# Designing a minibinder against ribonuclease VapC

The target is the bacterial ribonuclease VapC: MVIDTSAIVAILRSEPEAATLERTVIANPIRLVPATCVLETRMALVSRRGEHALAEIDLWLARIEADIVPVDADLVDLATQAWLTYGKGRHPAALNFADCFSYALAKRADEPLLFIGEDFSRTDIEAA

The starting minibinder is: QEERRRKRARRFVEAAIRFLSSMIERTKDEEKKRRLERLKEEFKRALESDDPDVEQSFAKNSLLRYSDDGDPVFTFPDDSGRSIVVGINQ

Computed backbone of the complex, before any changes:
Amino acid sequence: MVIDTSAIVAILRSEPEAATLERTVIANPIRLVPATCVLETRMALVSRRGEHALAEIDLWLARIEADIVPVDADLVDLATQAWLTYGKGRHPAALNFADCFSYALAKRADEPLLFIGEDFSRTDIEAA
Amino acid sequence: QEERRRKRARRFVEAAIRFLSSMIERTKDEEKKRRLERLKEEFKRALESDDPDVEQSFAKNSLLRYSDDGDPVFTFPDDSGRSIVVGINQ
């Protein structure tokens, strides 16, 4: 699976969905996280809880043995196509910058996407 | 595959050292602080050993759990066979 920022934040903030999301992560041996989502998660949690959140994020990513996927030119091309099709201001799914990379990585890897919220559900992406 | 497993175990040990350093800084209870410092020192020795079997043992013996209230916590074994419980959301 590819793990979107929305799922990581929900888990690490203990939102109502956290236990179900964590169980889904643990059940799947393939755990891809776009590098863009790591930064987005850091920004969201540091803003709420301070810089000690950085170590918490790193520990969680290491525990689940996440593969952090770098941004390369191929992924940028795929994310561009995601934005043209589903991007904010272009489609009701309204994918933002990081969403386009989550979508693109899930398509490239032929993996379902783990997420919270409505945006990705308005795309053709397979939900984890 | 063996090199990938070693890299993952080492990554976990390094992340745990950083996390334990953060928790030590934030902990006011002296007994808990001393337990965390001893645990951090064990992880540092595992890393300095440069022994993948030792590193993998530390990664394997650390668990993500949920508390009775549903909060995610890590448990780390200490020298006495007890567990140190550290919350992700603290």
């Amino acid at each position: 699976m590819v793990i979107d920022t929305s799922a990581i934040v929900a888990i690490l903030r203990s939102e109502p969905e956290a236990a179900t999301l964590e169980r889904t992560v643990i059940a799947n041996p393939i755990r891809l996280v776009p590098a863009t989502c790591v930064l987005e998660t850091r920004m969201a949690l540091v803003s709420r809880r301070g810089e000690h959140a950085l170590a918490e994020i790193d520990l969680w990513l290491a525990r689940i043995e996440a593969d952090i996927v770098p941004v390369d030119a191929d992924l940028v091309d795929l994310a561009t196509q995601a934005w043209l099709t589903y991007g904010k201001g272009r489609h009701p799914a309204a994918l933002n910058f990081a969403d386009c990379f989550s979508y693109a990585l899930a398509k490239r890897a032929d993996e379902p996407l783990l997420f919270i919220g409505e945006d990705f559900s308005r795309t053709d992406i397979e939900a984890a | 595959q063996e090199e990938r497993r070693r890299k993952r175990a080492r990554r976990f040990v390094e992340a745990a050292i950083r996390f334990l350093s953060s928790m030590i800084e934030r902990t006011k209870d002296e007994e808990k602080k001393r337990r965390l410092e001893r645990l951090k020192e064990e992880f540092k020795r595992a890393l300095e050993s440069d022994d993948p079997d030792v590193e993998q043992s530390f990664a394997k013996n650390s668990l993500l759990r949920y508390s009775d209230d549903g909060d995610p916590v890590f448990t780390f074994p200490d020298d006495s066979g007890r567990s140190i419980v550290v919350g992700i959301n603290q």

All structures and outcomes here are computed predictions, and none is an experimental measurement.

## 1. What does p.Glu48Ala + p.Asp71Gly do?

The calculation has no real preference, so the starting design remains the running best. Binder position 48 makes no lasting target contact, and position 71 only grazes the target's Ser14, before and after.

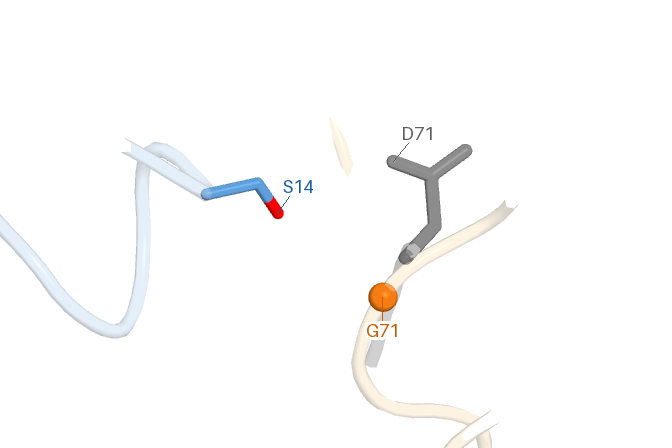
The binder's p.Asp71Gly near Ser14, with the old side chain gray, the new one orange and target residues blue. Here and below, any dashes link polar atoms that lie close in one sampled model; the description keeps to bonds found in a majority of the models.

## 2. How does p.Ala16Leu + p.Phe74Leu fare?

It is disfavored by the calculation and dropped. Binder Phe74 had packed against the target's Leu59 and Arg63, with Ala16 just reaching that leucine. The variant has no reliable docked position, so lost aromatic surface and crowding in the first helix are only possible explanations.

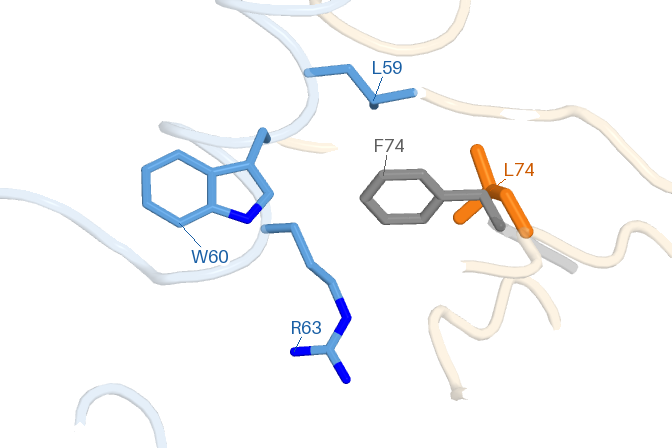
The binder's p.Phe74Leu beside target Leu59, Trp60 and Arg63.

## 3. What about p.Leu63Ser + p.Tyr66Ile?

The result is about level, and the running best stands. Binder Ile66 keeps tyrosine's packing against target Ala19 and Glu22 but cannot hydrogen-bond to Glu22, suggesting that bond is dispensable. Binder position 63 loses only a faint contact with target Arg63.

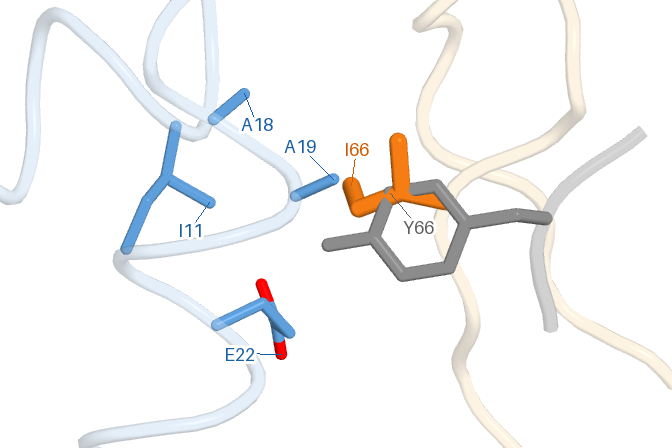
The binder's p.Tyr66Ile near target Ala19 and Glu22.

## 4. Where does p.Ala16Leu + p.Arg26Lys lead?

The calculation disfavors it, and it is discarded. Binder Arg26 had rested against target His52, but the variant cannot be placed with confidence. Leu16 has now appeared in two setbacks, making it suspect, though it is never tested alone.

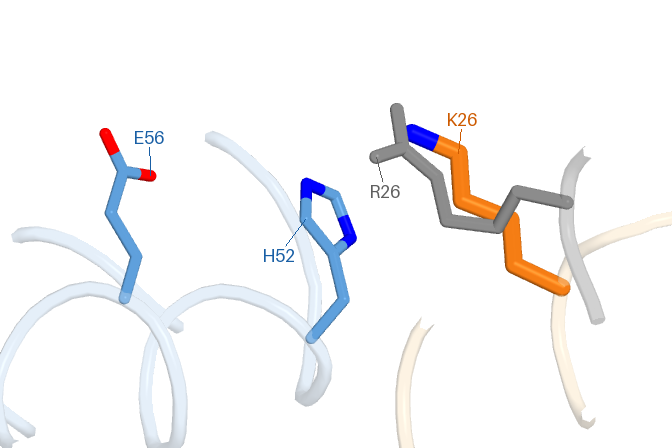
The binder's p.Arg26Lys near target His52 and Glu56.

## 5. What comes of p.Arg26Glu + p.Ser62His?

This pair is disfavored and left behind, again without a dependable binding position. It reverses the charge beside target His52, perhaps unhelpfully given nearby Glu56. It also enlarges binder loop residue 62, whose backbone had hydrogen-bonded to target Arg63.

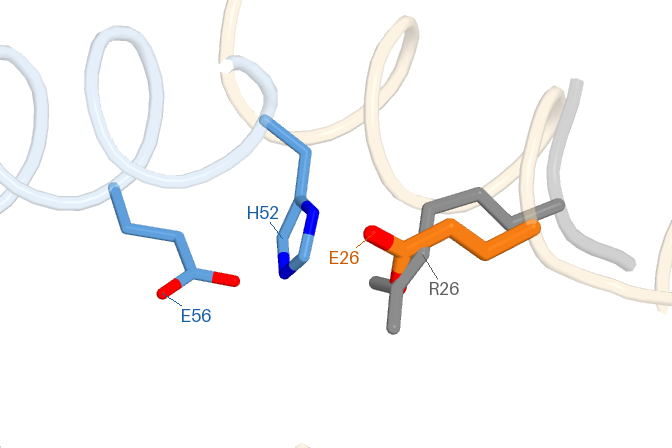
The binder's p.Arg26Glu, laid onto the earlier design's pose, near target His52 and Glu56.

## 6. How is p.Arg11Leu + p.Asp79Lys judged?

Favored by the calculation, it becomes the running best. Binder Arg11 had packed on target Ala62 and hydrogen-bonded to the Ala66 backbone, whereas leucine merely brushes Ala62. Binder position 79 stays off the interface, so the contacts do not explain the gain.

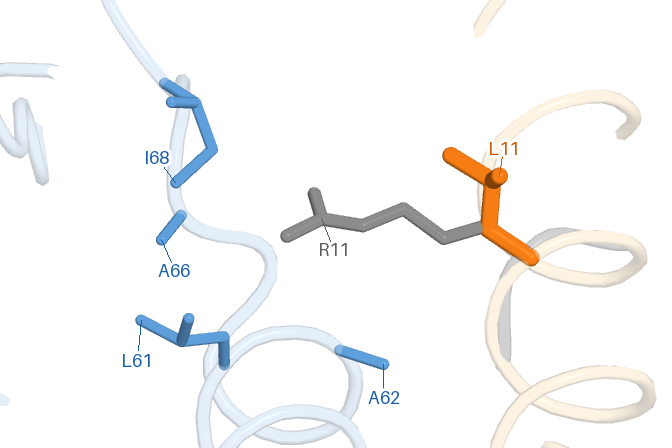
The binder's p.Arg11Leu near target Ala62 and Ala66.

## 7. What happens with p.Phe19Tyr + p.Leu64Ala?

The variant is disfavored and set aside. Binder Phe19 had lain against target Ala55, Glu56 and Leu59, and binder Leu64 against target Arg63. An added hydroxyl or a shortened side chain could disturb that packing, but the modelled complex is too uncertain to tell.

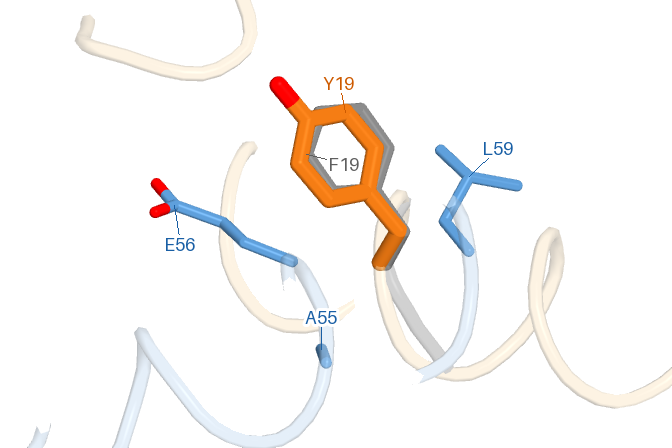
The binder's p.Phe19Tyr beside target Ala55, Glu56 and Leu59.

## 8. What does p.Arg8His + p.Phe19Leu change?

The calculation sees little difference, and neither replacement is kept. Binder His8 still packs on target Glu65 but loses arginine's salt bridges to Glu65 and Asp67, while Leu19 only skims phenylalanine's patch. A new salt bridge from binder Arg4 to Glu65 may compensate.

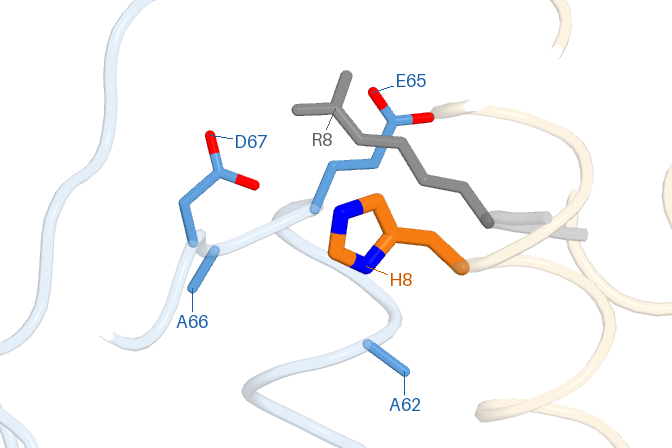
The binder's p.Arg8His near target Glu65 and Asp67.

## 9. How about p.Phe19Leu + p.Leu64Met + p.Phe76Leu?

The calculation strongly disfavors this trio, which is dropped, and finds no convincing docked arrangement. Binder Phe19 and Phe76 had both reached target Leu59, and Leu64 had met target Arg63. Since Leu19 was tolerated in step 8, altering several hydrophobic contacts together may be the problem.

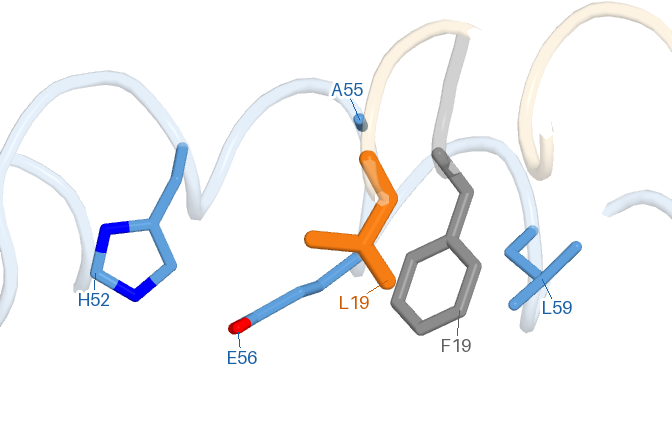
The binder's p.Phe19Leu near target Ala55, Glu56 and Leu59.

## 10. What follows from p.Lys32Leu + p.Ala59Leu + p.Pro72Arg?

The combination is favored, and all three carry forward. Binder Pro72 had hardly reached the target, but arginine packs along Ile11 and Leu12 and forms a salt bridge with Glu22. In the binder's third helix, Leu59 trades a backbone hydrogen bond to target Arg63 for packing on Arg63 and Glu65. Either could contribute, while binder position 32 stays clear of the target.

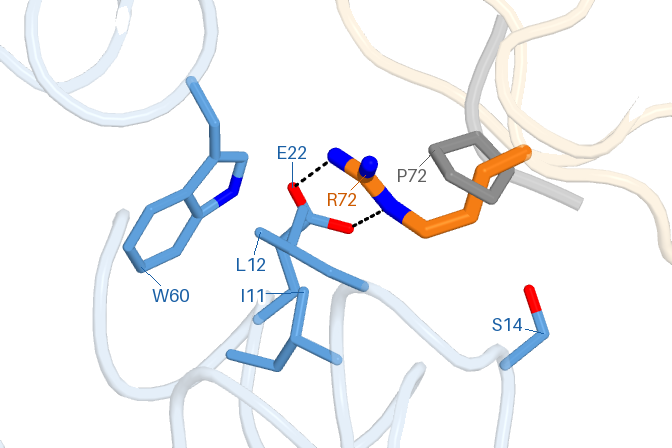
The binder's p.Pro72Arg near target Ile11, Leu12 and Glu22.

## 11. How does p.Arg18Lys + p.Arg72Asn compare?

It is disfavored, so both binder arginines stay. Lys18 loses the salt bridge to target Asp58. Asn72 hydrogen-bonds to the backbone of target Ile11 but gives up the packing and the Glu22 salt bridge, probably being too short and lacking charge.

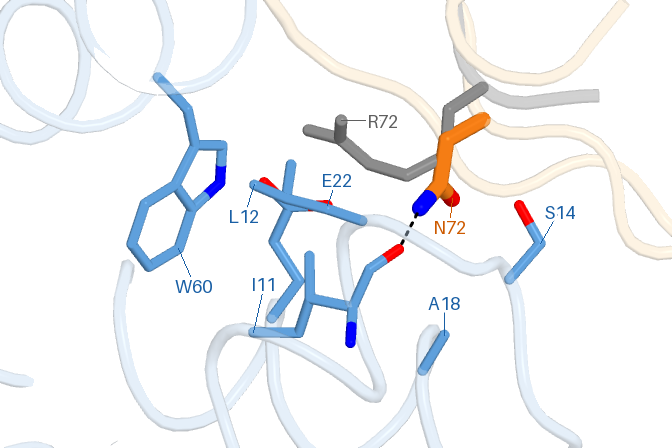
The binder's p.Arg72Asn near target Ile11, Leu12 and Glu22.

## 12. What is the effect of p.Arg18Asn + p.Leu63Gln?

The calculation favors this pair, giving a new running best. Binder Asn18 surrenders the salt bridge to target Asp58 and just grazes Ala55, while Gln63 remains marginal beside target Arg63. These contacts do not account for the improvement, but they suggest that losing Arg72 mattered more in step 11.

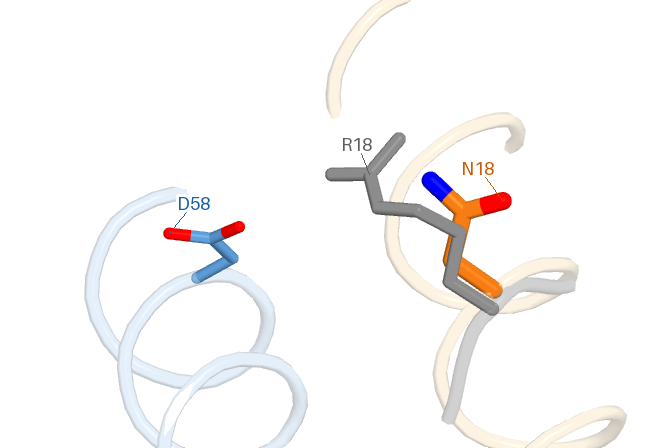
The binder's p.Arg18Asn near target Asp58.

## 13. What does p.Ala15Asp + p.Ser22Val bring?

It is heavily disfavored and discarded, with no trustworthy placement on the target. Binder Ala15 had sat near target Asp58, Leu59 and Ala62, where aspartate would plausibly meet both like charge and hydrophobic surface. Branched valine might also crowd target His52 and Ala55, which binder Ser22 lightly touched.

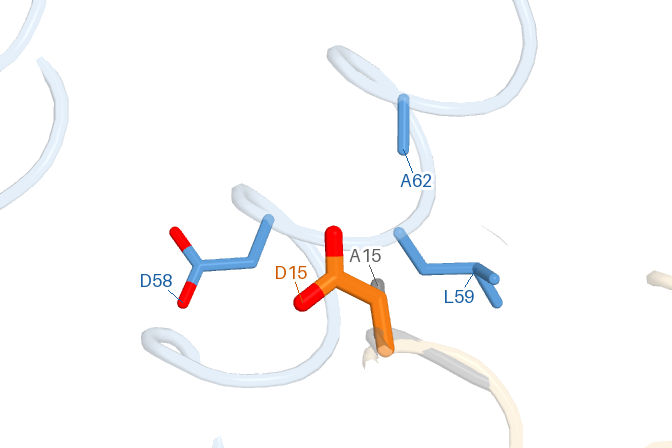
The binder's p.Ala15Asp, laid onto the earlier design's pose, near target Asp58, Leu59 and Ala62.

## 14. Where does p.Leu59Lys + p.Lys60Arg + p.Ile88Thr land?

Disfavored by the calculation, it is not retained. Binder Lys59 gains a salt bridge to target Glu65 but brings positive charge close to target Arg63, a likely cost. Binder Leu64 and Arg60 both lose contact with that arginine, while Thr88 keeps isoleucine's packing on target Glu56.

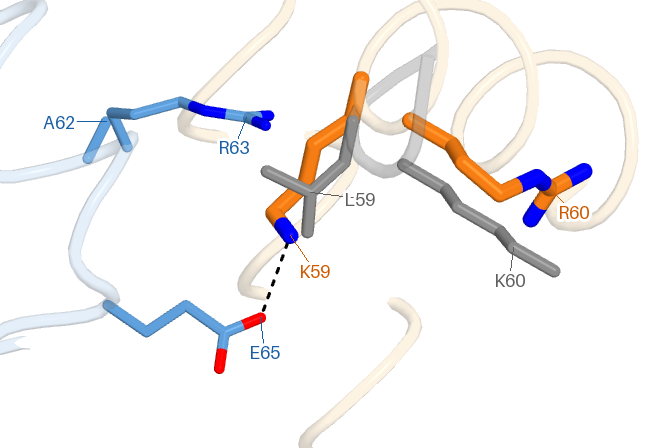
The binder's p.Leu59Lys + p.Lys60Arg near target Arg63 and Glu65.

## 15. What becomes of p.Tyr66Ser + p.Ile88Ala?

This pair is favored and joins the running best. Binder Tyr66 had been packing on target Ser14 and Ala18 and bonding to the Ile11 backbone; serine hydrogen-bonds to Ser14 instead. The binder's Gly70 backbone also bonds to Ser14, and its Arg72 gains packing on target Leu12, while Ala88 scarcely reaches target Glu56. Smaller side chains may let the strands settle closer.

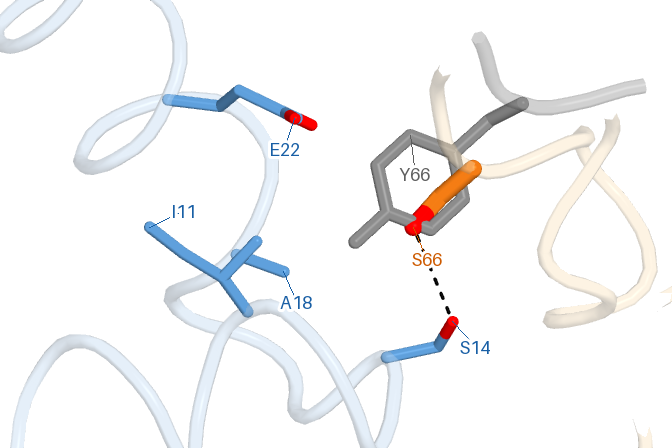
The binder's p.Tyr66Ser near target Ile11, Ser14 and Ala18.

## 16. How does p.Ser62Ala + p.Ser67Ile turn out?

The calculation disfavors it by a wide margin, leaving the running best unchanged. Binder Ala62 keeps the backbone hydrogen bond to target Arg63, and position 67 stays off the interface. However, binder Leu64 loses target Leu59 and binder Ser66 loses target Ser14, hinting that the strand between the replacements shifts.

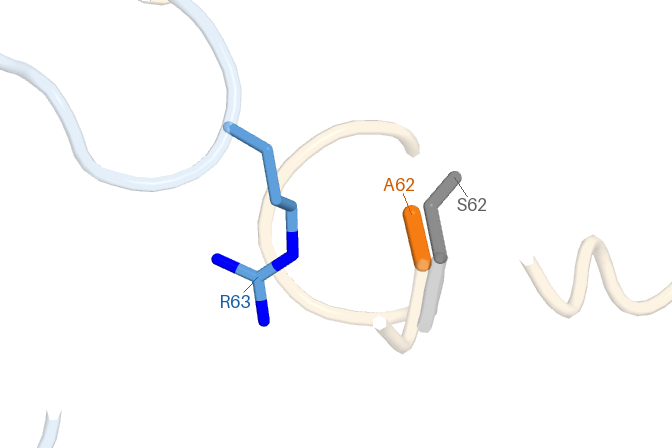
The binder's p.Ser62Ala beside target Arg63.

## What does VapC want from a binder?

The overall best comes from step 15 and carries the replacements from steps 6, 10, 12 and 15. It is strongly favored over the start, with a confidently predicted interface.

Its sequence is: QEERRRKRARLFVEAAINFLSSMIERTKDEELKRRLERLKEEFKRALESDDPDVEQSFLKNSQLRSSDDGDRVFTFPDKSGRSIVVGANQ

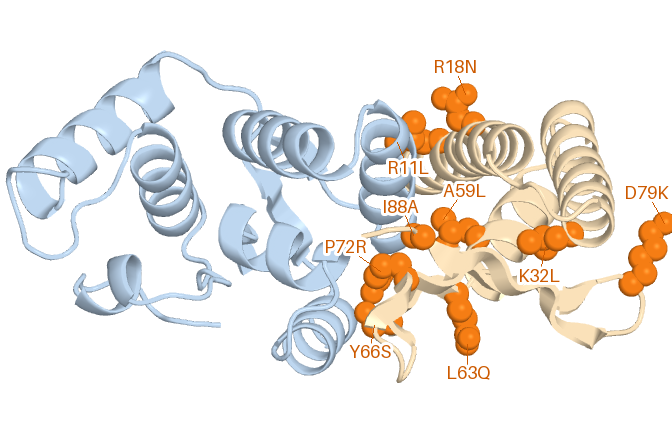
The final complex, with the target pale blue, the binder pale orange and side chains that differ from the start as orange spheres.

The predictions favor hydrophobic cover for the target helix bearing Leu59, Trp60 and Arg63, supplied by binder Phe12, Phe19, Leu59, Leu64 and Phe74, with small Ala15 alongside. Around it, binder arginines suit the polar rim: Arg8 pairs with target Asp67, Arg26 meets His52, and Arg72 spans Leu12 and Glu22. Small binder residues provide hydrogen bonds, from Ser66 and the Gly70 backbone to target Ser14, and from the Ser62 backbone to target Arg63. The salt bridge to target Asp58 appears optional.

Because replacements always came in groups, the cautions are inferences. The predictions lean against bulk at binder position 16, negative charge at 15, positive charge at 59, shortening Arg72, replacing Arg26 or Ser62, and altering several hydrophobic contacts at once.